The target is VapC, a bacterial ribonuclease. The site considered here combines nonpolar strand residues with charged loop and helix residues, and the binder is a nanobody, numbered sequentially along its chain as the target is.

Target sequence: MGRAVPGDPVGDLILVDTSAYFALVDKSDRHHSSAVAFIRSNIVLLATTDLTLVETLNLVRARLGHSHAVRLGRQLLNPALTTVLKVSDEDMAQGWRLFQRYLDKDFSFTDCTSFALMERLRITTAFAFDLHFHQYGRFTIVP

Starting nanobody: EVQLVESGGGVVQPGGSLRLSCVASRIISRLQLVAWYRQTPGNQRDWLATIYINGRTNYADSVKGRFTVSRDNAKNTVYLQMNSLRPEDTALYYCRDLTNDYWGQGTLVTVSS

Computed backbone of the complex, before any changes:
Amino acid sequence: MGRAVPGDPVGDLILVDTSAYFALVDKSDRHHSSAVAFIRSNIVLLATTDLTLVETLNLVRARLGHSHAVRLGRQLLNPALTTVLKVSDEDMAQGWRLFQRYLDKDFSFTDCTSFALMERLRITTAFAFDLHFHQYGRFTIVP
Amino acid sequence: EVQLVESGGGVVQPGGSLRLSCVASRIISRLQLVAWYRQTPGNQRDWLATIYINGRTNYADSVKGRFTVSRDNAKNTVYLQMNSLRPEDTALYYCRDLTNDYWGQGTLVTVSS
Repeated sequence: MGRAVPGDPVGDLILVDTSAYFALVDKSDRHHSSAVAFIRSNIVLLATTDLTLVETLNLVRARLGHSHAVRLGRQLLNPALTTVLKVSDEDMAQGWRLFQRYLDKDFSFTDCTSFALMERLRITTAFAFDLHFHQYGRFTIVP
Repeated sequence: EVQLVESGGGVVQPGGSLRLSCVASRIISRLQLVAWYRQTPGNQRDWLATIYINGRTNYADSVKGRFTVSRDNAKNTVYLQMNSLRPEDTALYYCRDLTNDYWGQGTLVTVSS
């Protein structure tokens, strides 16, 4: 597992995946208690991507209903509470290459853009419960 | 509309100092993750320094000890203080908002005797 080296553009952030947001919002999720405990103890700045934000709100609306999605959206769309990183054209292009390369993995395109963005910004840690972040193998996964 | 404006470039002798500014327009309510880059003709932009949301900073080895990045949140401005300038520091200097992926237009620094 690689770690941040001298000269990194961004080295002290945790990128939050859809699976983590869902676990935080859905009290019946098997990871809910773990997700809440992590948030309560965490002192590292959290960020997500604009594509992850879209995916997360759509999933929460579909699974838990409109009111849950609105409550979460108020947090994610408030810059004082959540840093949302824009997936750049560069990230989109690299994400597309990753999506094509990993024939034997079930990575979504959103996952691949998150991987590309994390590598470009040298963000080494993700808050996720999804197997795909582990399978990619380039990041530390918390909790 | 222009989202980031660099200023403070100019001509300076070797060993001299300059302070660059990167000012965000009102469309960016608060700068969060900002980096400085430089570019010489025919080359890619080289990363120099980053200032994080929490105030931490990182530097490329080529400028560590000579350049300092800082921020003034009340003015929504990030600075690059450049000391002990060398002829190889001659370049077009850019700031980049890493959160929103905006680039400034650049400010020229020339180090020559």

All structures and binding effects described here are predictions, not measurements. At the start, the binder's CDR1 loop reaches target Thr83, CDR2 lies against target Pro9, Val10, Asp12 and Leu45, and CDR3 meets target Lys86 and Leu121. Every substitution is made in the binder, on the best design so far.

The first variant changes threonine 50 to tyrosine in CDR2, with threonine 99 to glutamate and aspartate 101 to glutamine in CDR3. Predicted binding is weaker. Binder Thr50 and Thr99 originally hydrogen-bond to the target backbone at Pro9 and Lys86, respectively, while binder Asp101 grazes target Lys86 and Ser88. The variant cannot be placed reliably, and no single substitution can be blamed.

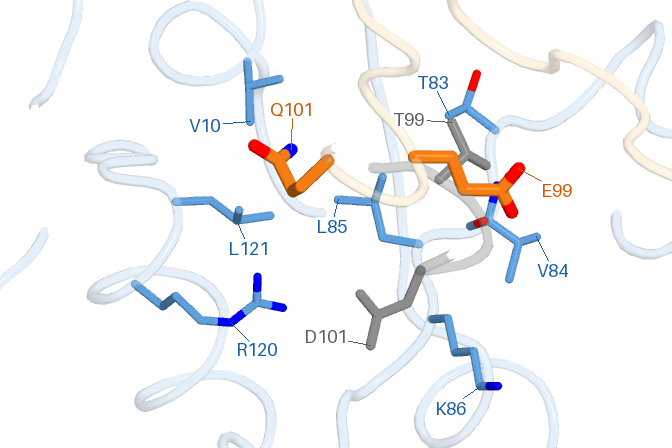
Threonine 99 to glutamate and aspartate 101 to glutamine near target Leu85, Lys86 and Arg120, with old side chains gray, new ones orange and target residues blue. Only one of the repeated predictions is pictured each time, with dashes for its possible hydrogen bonds; a bond that most other predictions lack is treated as absent in the text.

Changing leucine 98 to phenylalanine in CDR3 is predicted to impair binding. The leucine rests against target Leu121, whereas the phenylalanine variant has no dependable pose. Both side chains are nonpolar, so the bulk or flat shape of the ring may be the difficulty.

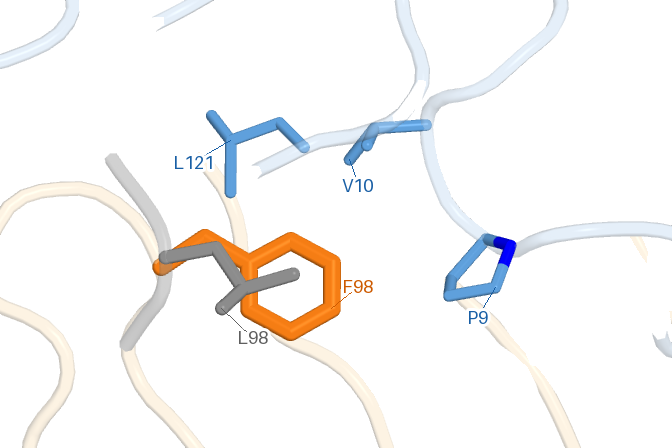
Leucine 98 to phenylalanine, with target Pro9, Val10 and Leu121.

In CDR1, leucine 33 to proline comes out behind in the prediction. The leucine only brushes target Val10, Leu13 and Leu85, and the proline's contacts are uncertain. Proline restricts the backbone and lacks an amide hydrogen, so it may disturb the loop's shape.

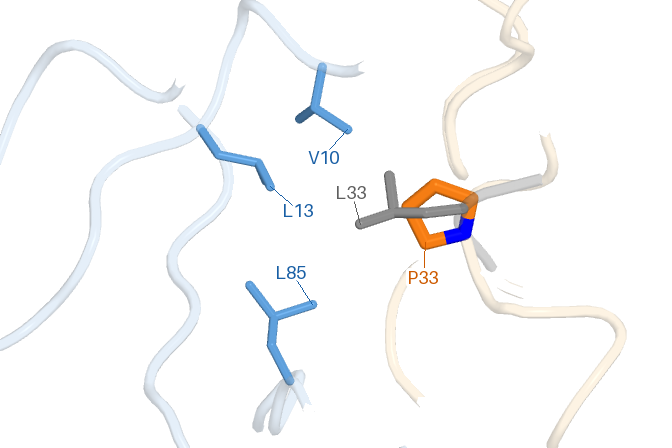
Leucine 33 to proline, overlaid on the earlier pose beside target Val10, Leu13 and Leu85.

With leucine 98 to isoleucine, the nanobody is predicted to bind better. The new side chain keeps the contact with target Leu121 and adds target Val10. Isoleucine is the same size as leucine but branches nearer the backbone, which may fit this nonpolar patch more closely. This becomes the best design so far.

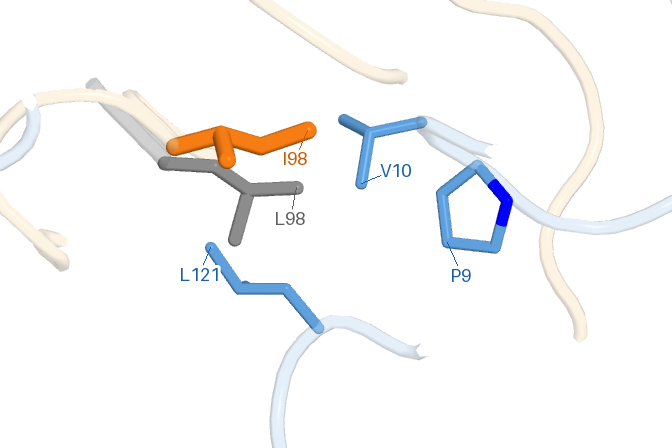
Leucine 98 to isoleucine, with target Pro9, Val10 and Leu121.

Tyrosine 52 to isoleucine, in CDR2, is inferior by the score. In the best design so far the ring lies against target Leu13 and Leu45, while the variant yields no trustworthy arrangement. In this setting, a shorter side chain may fail to reach those leucines.

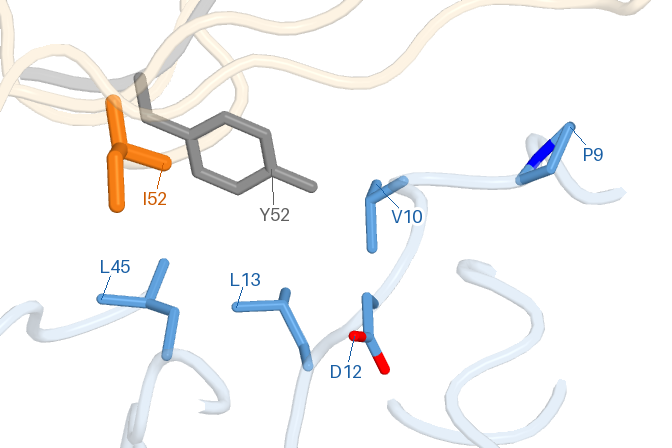
Tyrosine 52 to isoleucine, with target Val10, Asp12, Leu13 and Leu45.

Pairing glutamine 32 to lysine in CDR1 with tyrosine 52 to isoleucine makes predicted binding far weaker. Beforehand, the glutamine leans on target Pro79 and the tyrosine on target Leu13 and Leu45; afterward, neither position can be located with confidence. The loss exceeds that from the isoleucine alone, suggesting that the lysine adds a cost here.

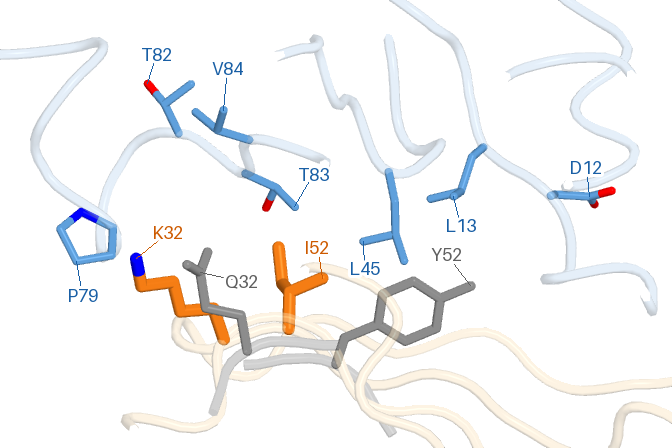
Glutamine 32 to lysine and tyrosine 52 to isoleucine, with target Leu13, Leu45, Pro79 and Thr83.

On its own, glutamine 32 to lysine comes out far behind in the prediction. The glutamine's contact with target Pro79 gives way to an uncertain pose. This substitution is therefore enough for a large loss in this design, perhaps because the current arrangement offers the charged tip no suitable partner.

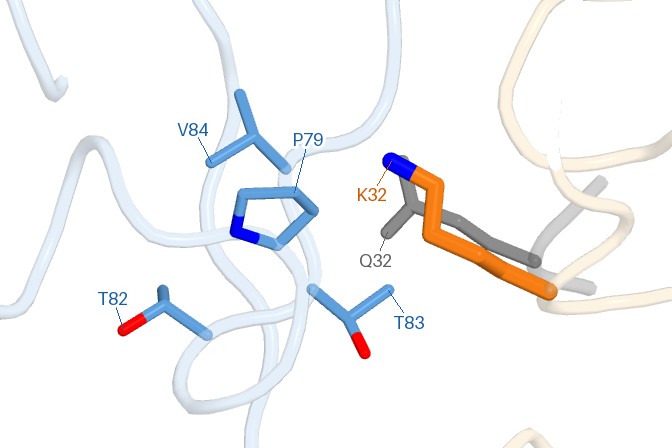
Glutamine 32 to lysine, with target Pro79, Thr82, Thr83 and Val84.

The variant with threonine 50 to serine is predicted to bind worse. The threonine both touches target Pro9 and hydrogen-bonds to its backbone, while the serine cannot be placed reliably. Serine keeps the hydroxyl but lacks the methyl group, which may supply packing or hold the hydroxyl in position.

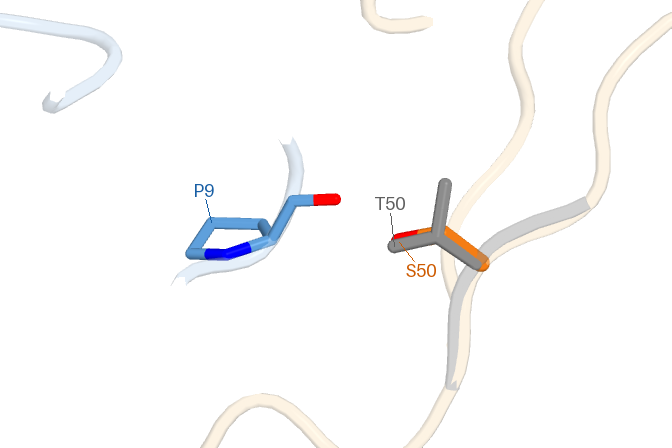
Threonine 50 to serine, overlaid on the earlier pose beside target Pro9.

The next variant combines tyrosine 52 to isoleucine, asparagine 58 to glycine and isoleucine 98 to asparagine. It is superior by the score and is carried forward. The pose shifts, and binder Ile52 meets target Val10 and Asp12 in place of Leu13 and Leu45. In CDR2, binder position 58 loses its hydrogen bond to target Asp12 and only skims target Asp8. Binder Asn98 gives up target Val10, keeps target Leu121 and hydrogen-bonds to target Arg120, which an isoleucine side chain cannot do.

Elsewhere, binder Leu33 moves from target Val10 to Leu121, binder Trp47 moves from target Asp8 and Pro9 to Arg122, and binder Thr50 gains target Val10. No substitution can take sole credit, but Ile52 shows that a change unfavorable alone can belong to a favorable combination.

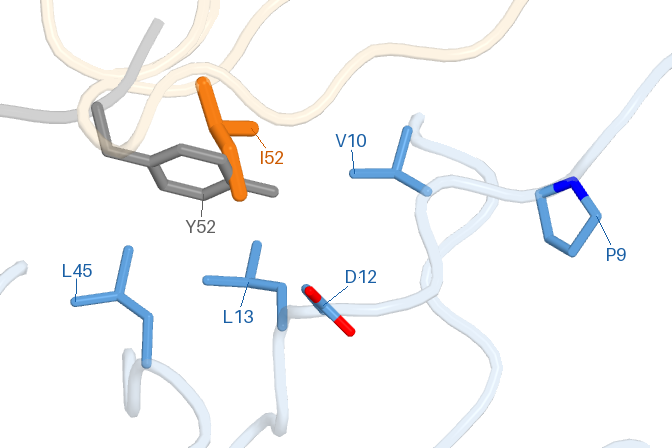
Tyrosine 52 to isoleucine, with target Pro9, Val10, Asp12, Leu13 and Leu45.

Together, glutamine 32 to histidine and isoleucine 53 to leucine are predicted to improve binding, and both are kept. In the shifted pose, the glutamine touches and hydrogen-bonds to target Thr83. Histidine does the same and also reaches target Leu45, plausibly because its ring offers both polar atoms and a flat face. Binder position 53, in CDR2, goes from a marginal contact with target Leu45 to none that persists. Binder Tyr59 gains a backbone hydrogen bond to target Asp8, although binder Asp61 now brings a like charge near that residue. The effects of the two substitutions cannot be separated.

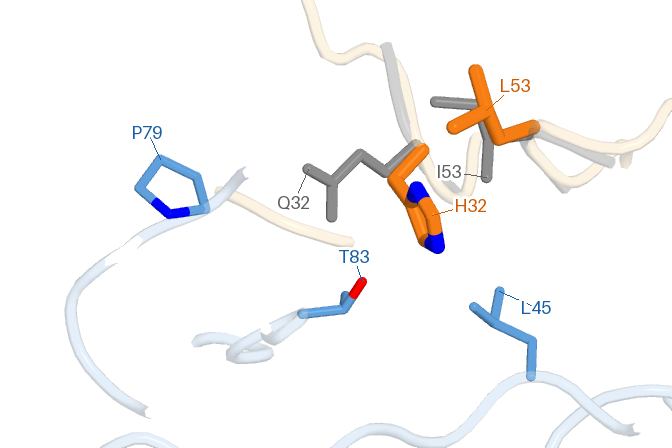
Glutamine 32 to histidine and isoleucine 53 to leucine, with target Leu45, Pro79 and Thr83.

After leucine 33 to glutamine, predicted binding is much weaker. The leucine now nestles against target Leu13 and Leu121, and the variant has no dependable pose. A polar amide probably suits these neighbors poorly, since their side chains cannot replace its hydrogen bonds to water.

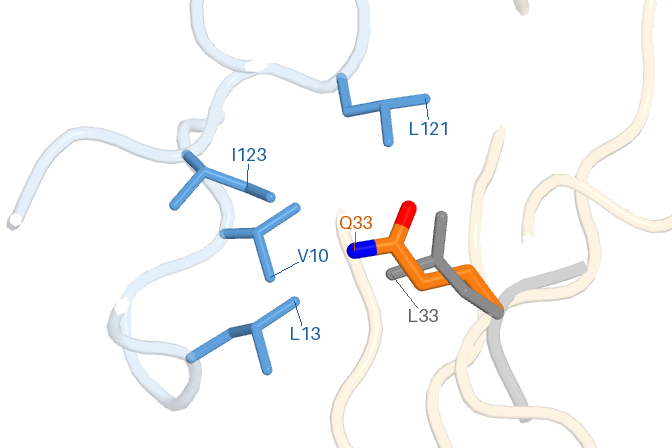
Leucine 33 to glutamine, overlaid on the earlier pose beside target Val10, Leu13, Leu121 and Ile123.

Glycine 58 to aspartate is far inferior by the score. Where the glycine scarcely reaches target Asp8, the aspartate contacts target Pro9, Val10 and Arg122, forming a salt bridge with the arginine. However, the pose shifts: binder Trp47 leaves target Gly7, binder Ile52 leaves target Asp12, and binder Tyr59 loses its backbone pairing with target Asp8. These losses appear to outweigh the local gain.

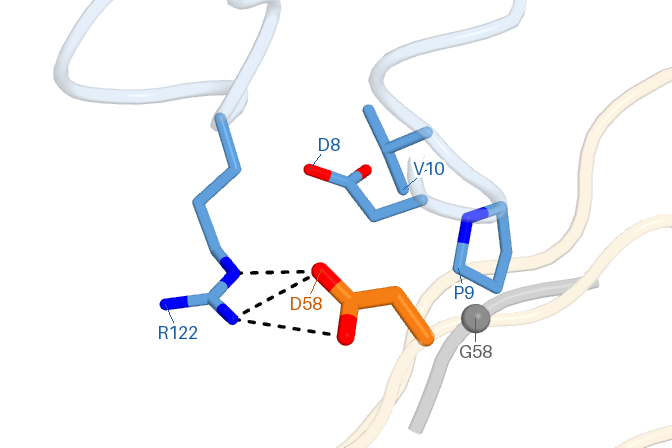
Glycine 58 to aspartate, with target Asp8, Pro9, Val10 and Arg122.

A variant carrying arginine 56 to isoleucine in CDR2 and aspartate 101 to tyrosine in CDR3 is predicted to bind much worse. The arginine forms a salt bridge with target Asp12, and the aspartate sits against target Lys86 and Ser88. The new contacts are uncertain. Isoleucine cannot form that bridge and tyrosine adds considerable bulk, so either or both could be responsible.

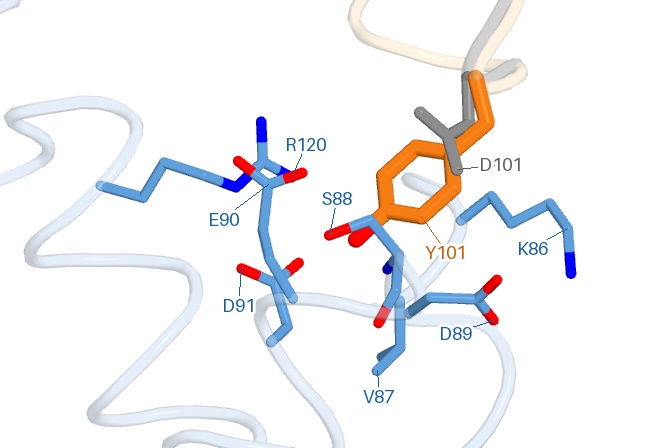
Aspartate 101 to tyrosine, overlaid on the earlier pose beside target Lys86, Ser88, Glu90 and Arg120.

Changing arginine 96 to glutamine in CDR3 is predicted to impair binding greatly. The arginine makes a salt bridge with target Glu90 while lying near the like charge of target Arg120, and the glutamine variant cannot be positioned reliably. A neutral side chain removes both attraction and repulsion, so the result suggests that the attraction matters more.

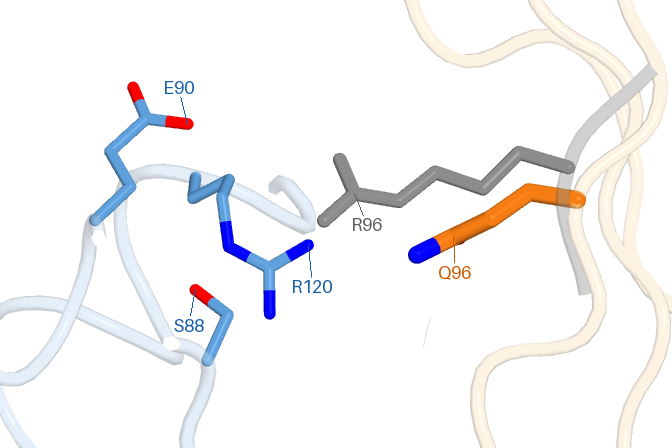
Arginine 96 to glutamine, with target Ser88, Glu90 and Arg120.

Histidine 32 to lysine comes out ahead in the prediction and is retained. The lysine still touches target Thr83, but its hydrogen bond goes to the backbone of target Pro79 instead. It gives up target Leu45, which binder Ile52 now contacts. Lysine was very costly here before the pose shifted, so its value probably depends on whether its amino group can reach a backbone carbonyl.

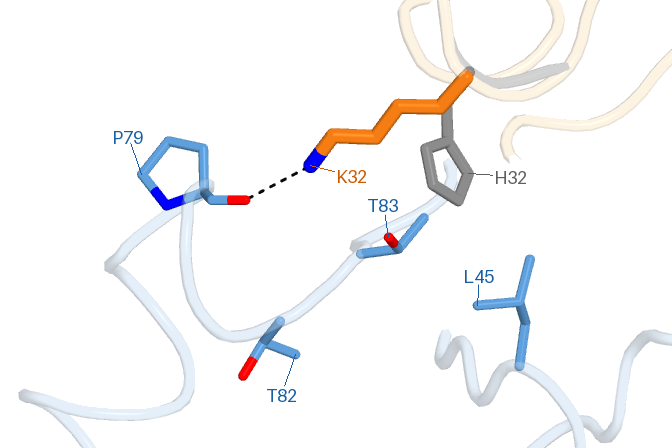
Histidine 32 to lysine, with target Leu45, Pro79, Thr82 and Thr83.

This variant is the best overall, with a confidently modelled interface and far stronger predicted binding than the start. It differs from the starting nanobody by Lys32, Ile52, Leu53, Gly58 and Asn98.

Final nanobody: EVQLVESGGGVVQPGGSLRLSCVASRIISRLKLVAWYRQTPGNQRDWLATIILNGRTGYADSVKGRFTVSRDNAKNTVYLQMNSLRPEDTALYYCRDNTNDYWGQGTLVTVSS

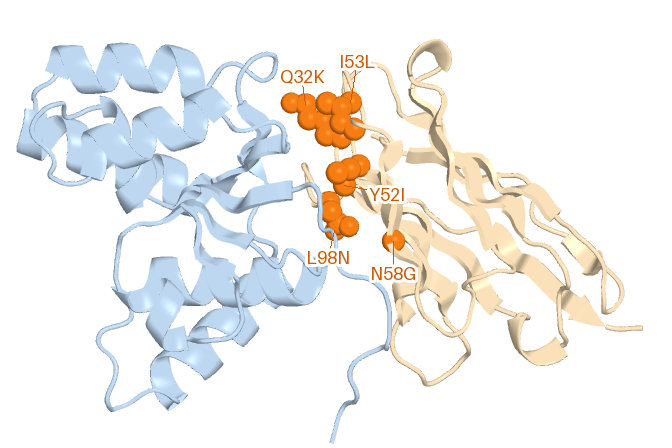
The whole final complex, with the target pale blue, the binder pale orange and side chains that differ from the start as orange spheres.

Against this target, the predictions favor moderately sized side chains on the nonpolar surface: binder Leu33 on target Leu85, binder Thr50 on target Val10, and binder Ile52 on target Leu45. Around these they favor matched polar groups. Binder position 96 is best served by a positive charge facing target Glu90. Binder Arg56 and Asn54 engage target Asp12, although neither is tested alone. In the final pose, position 32 suits a long hydrogen-bond donor reaching target Pro79, and position 98 accommodates a compact amide beside target Arg120 and Leu121.

The modelled interface also uses backbone hydrogen bonds, from binder Tyr59 to target Asp8 and from binder Thr99 to target Lys86, and glycine at binder position 58 may leave room for the former. In the binder's framework, Trp47 rests on target Gly7 and Arg122, while binder Asp46 and Lys64 form salt bridges with target Arg3 and Asp8, respectively.

In the binder, the predictions disfavor proline or glutamine at 33, serine at 50, aspartate at 58, glutamine at 96 and phenylalanine at 98. They favor Lys32 and Ile52 only in the company of other substitutions, so each side chain should be judged in the pose that the whole design adopts.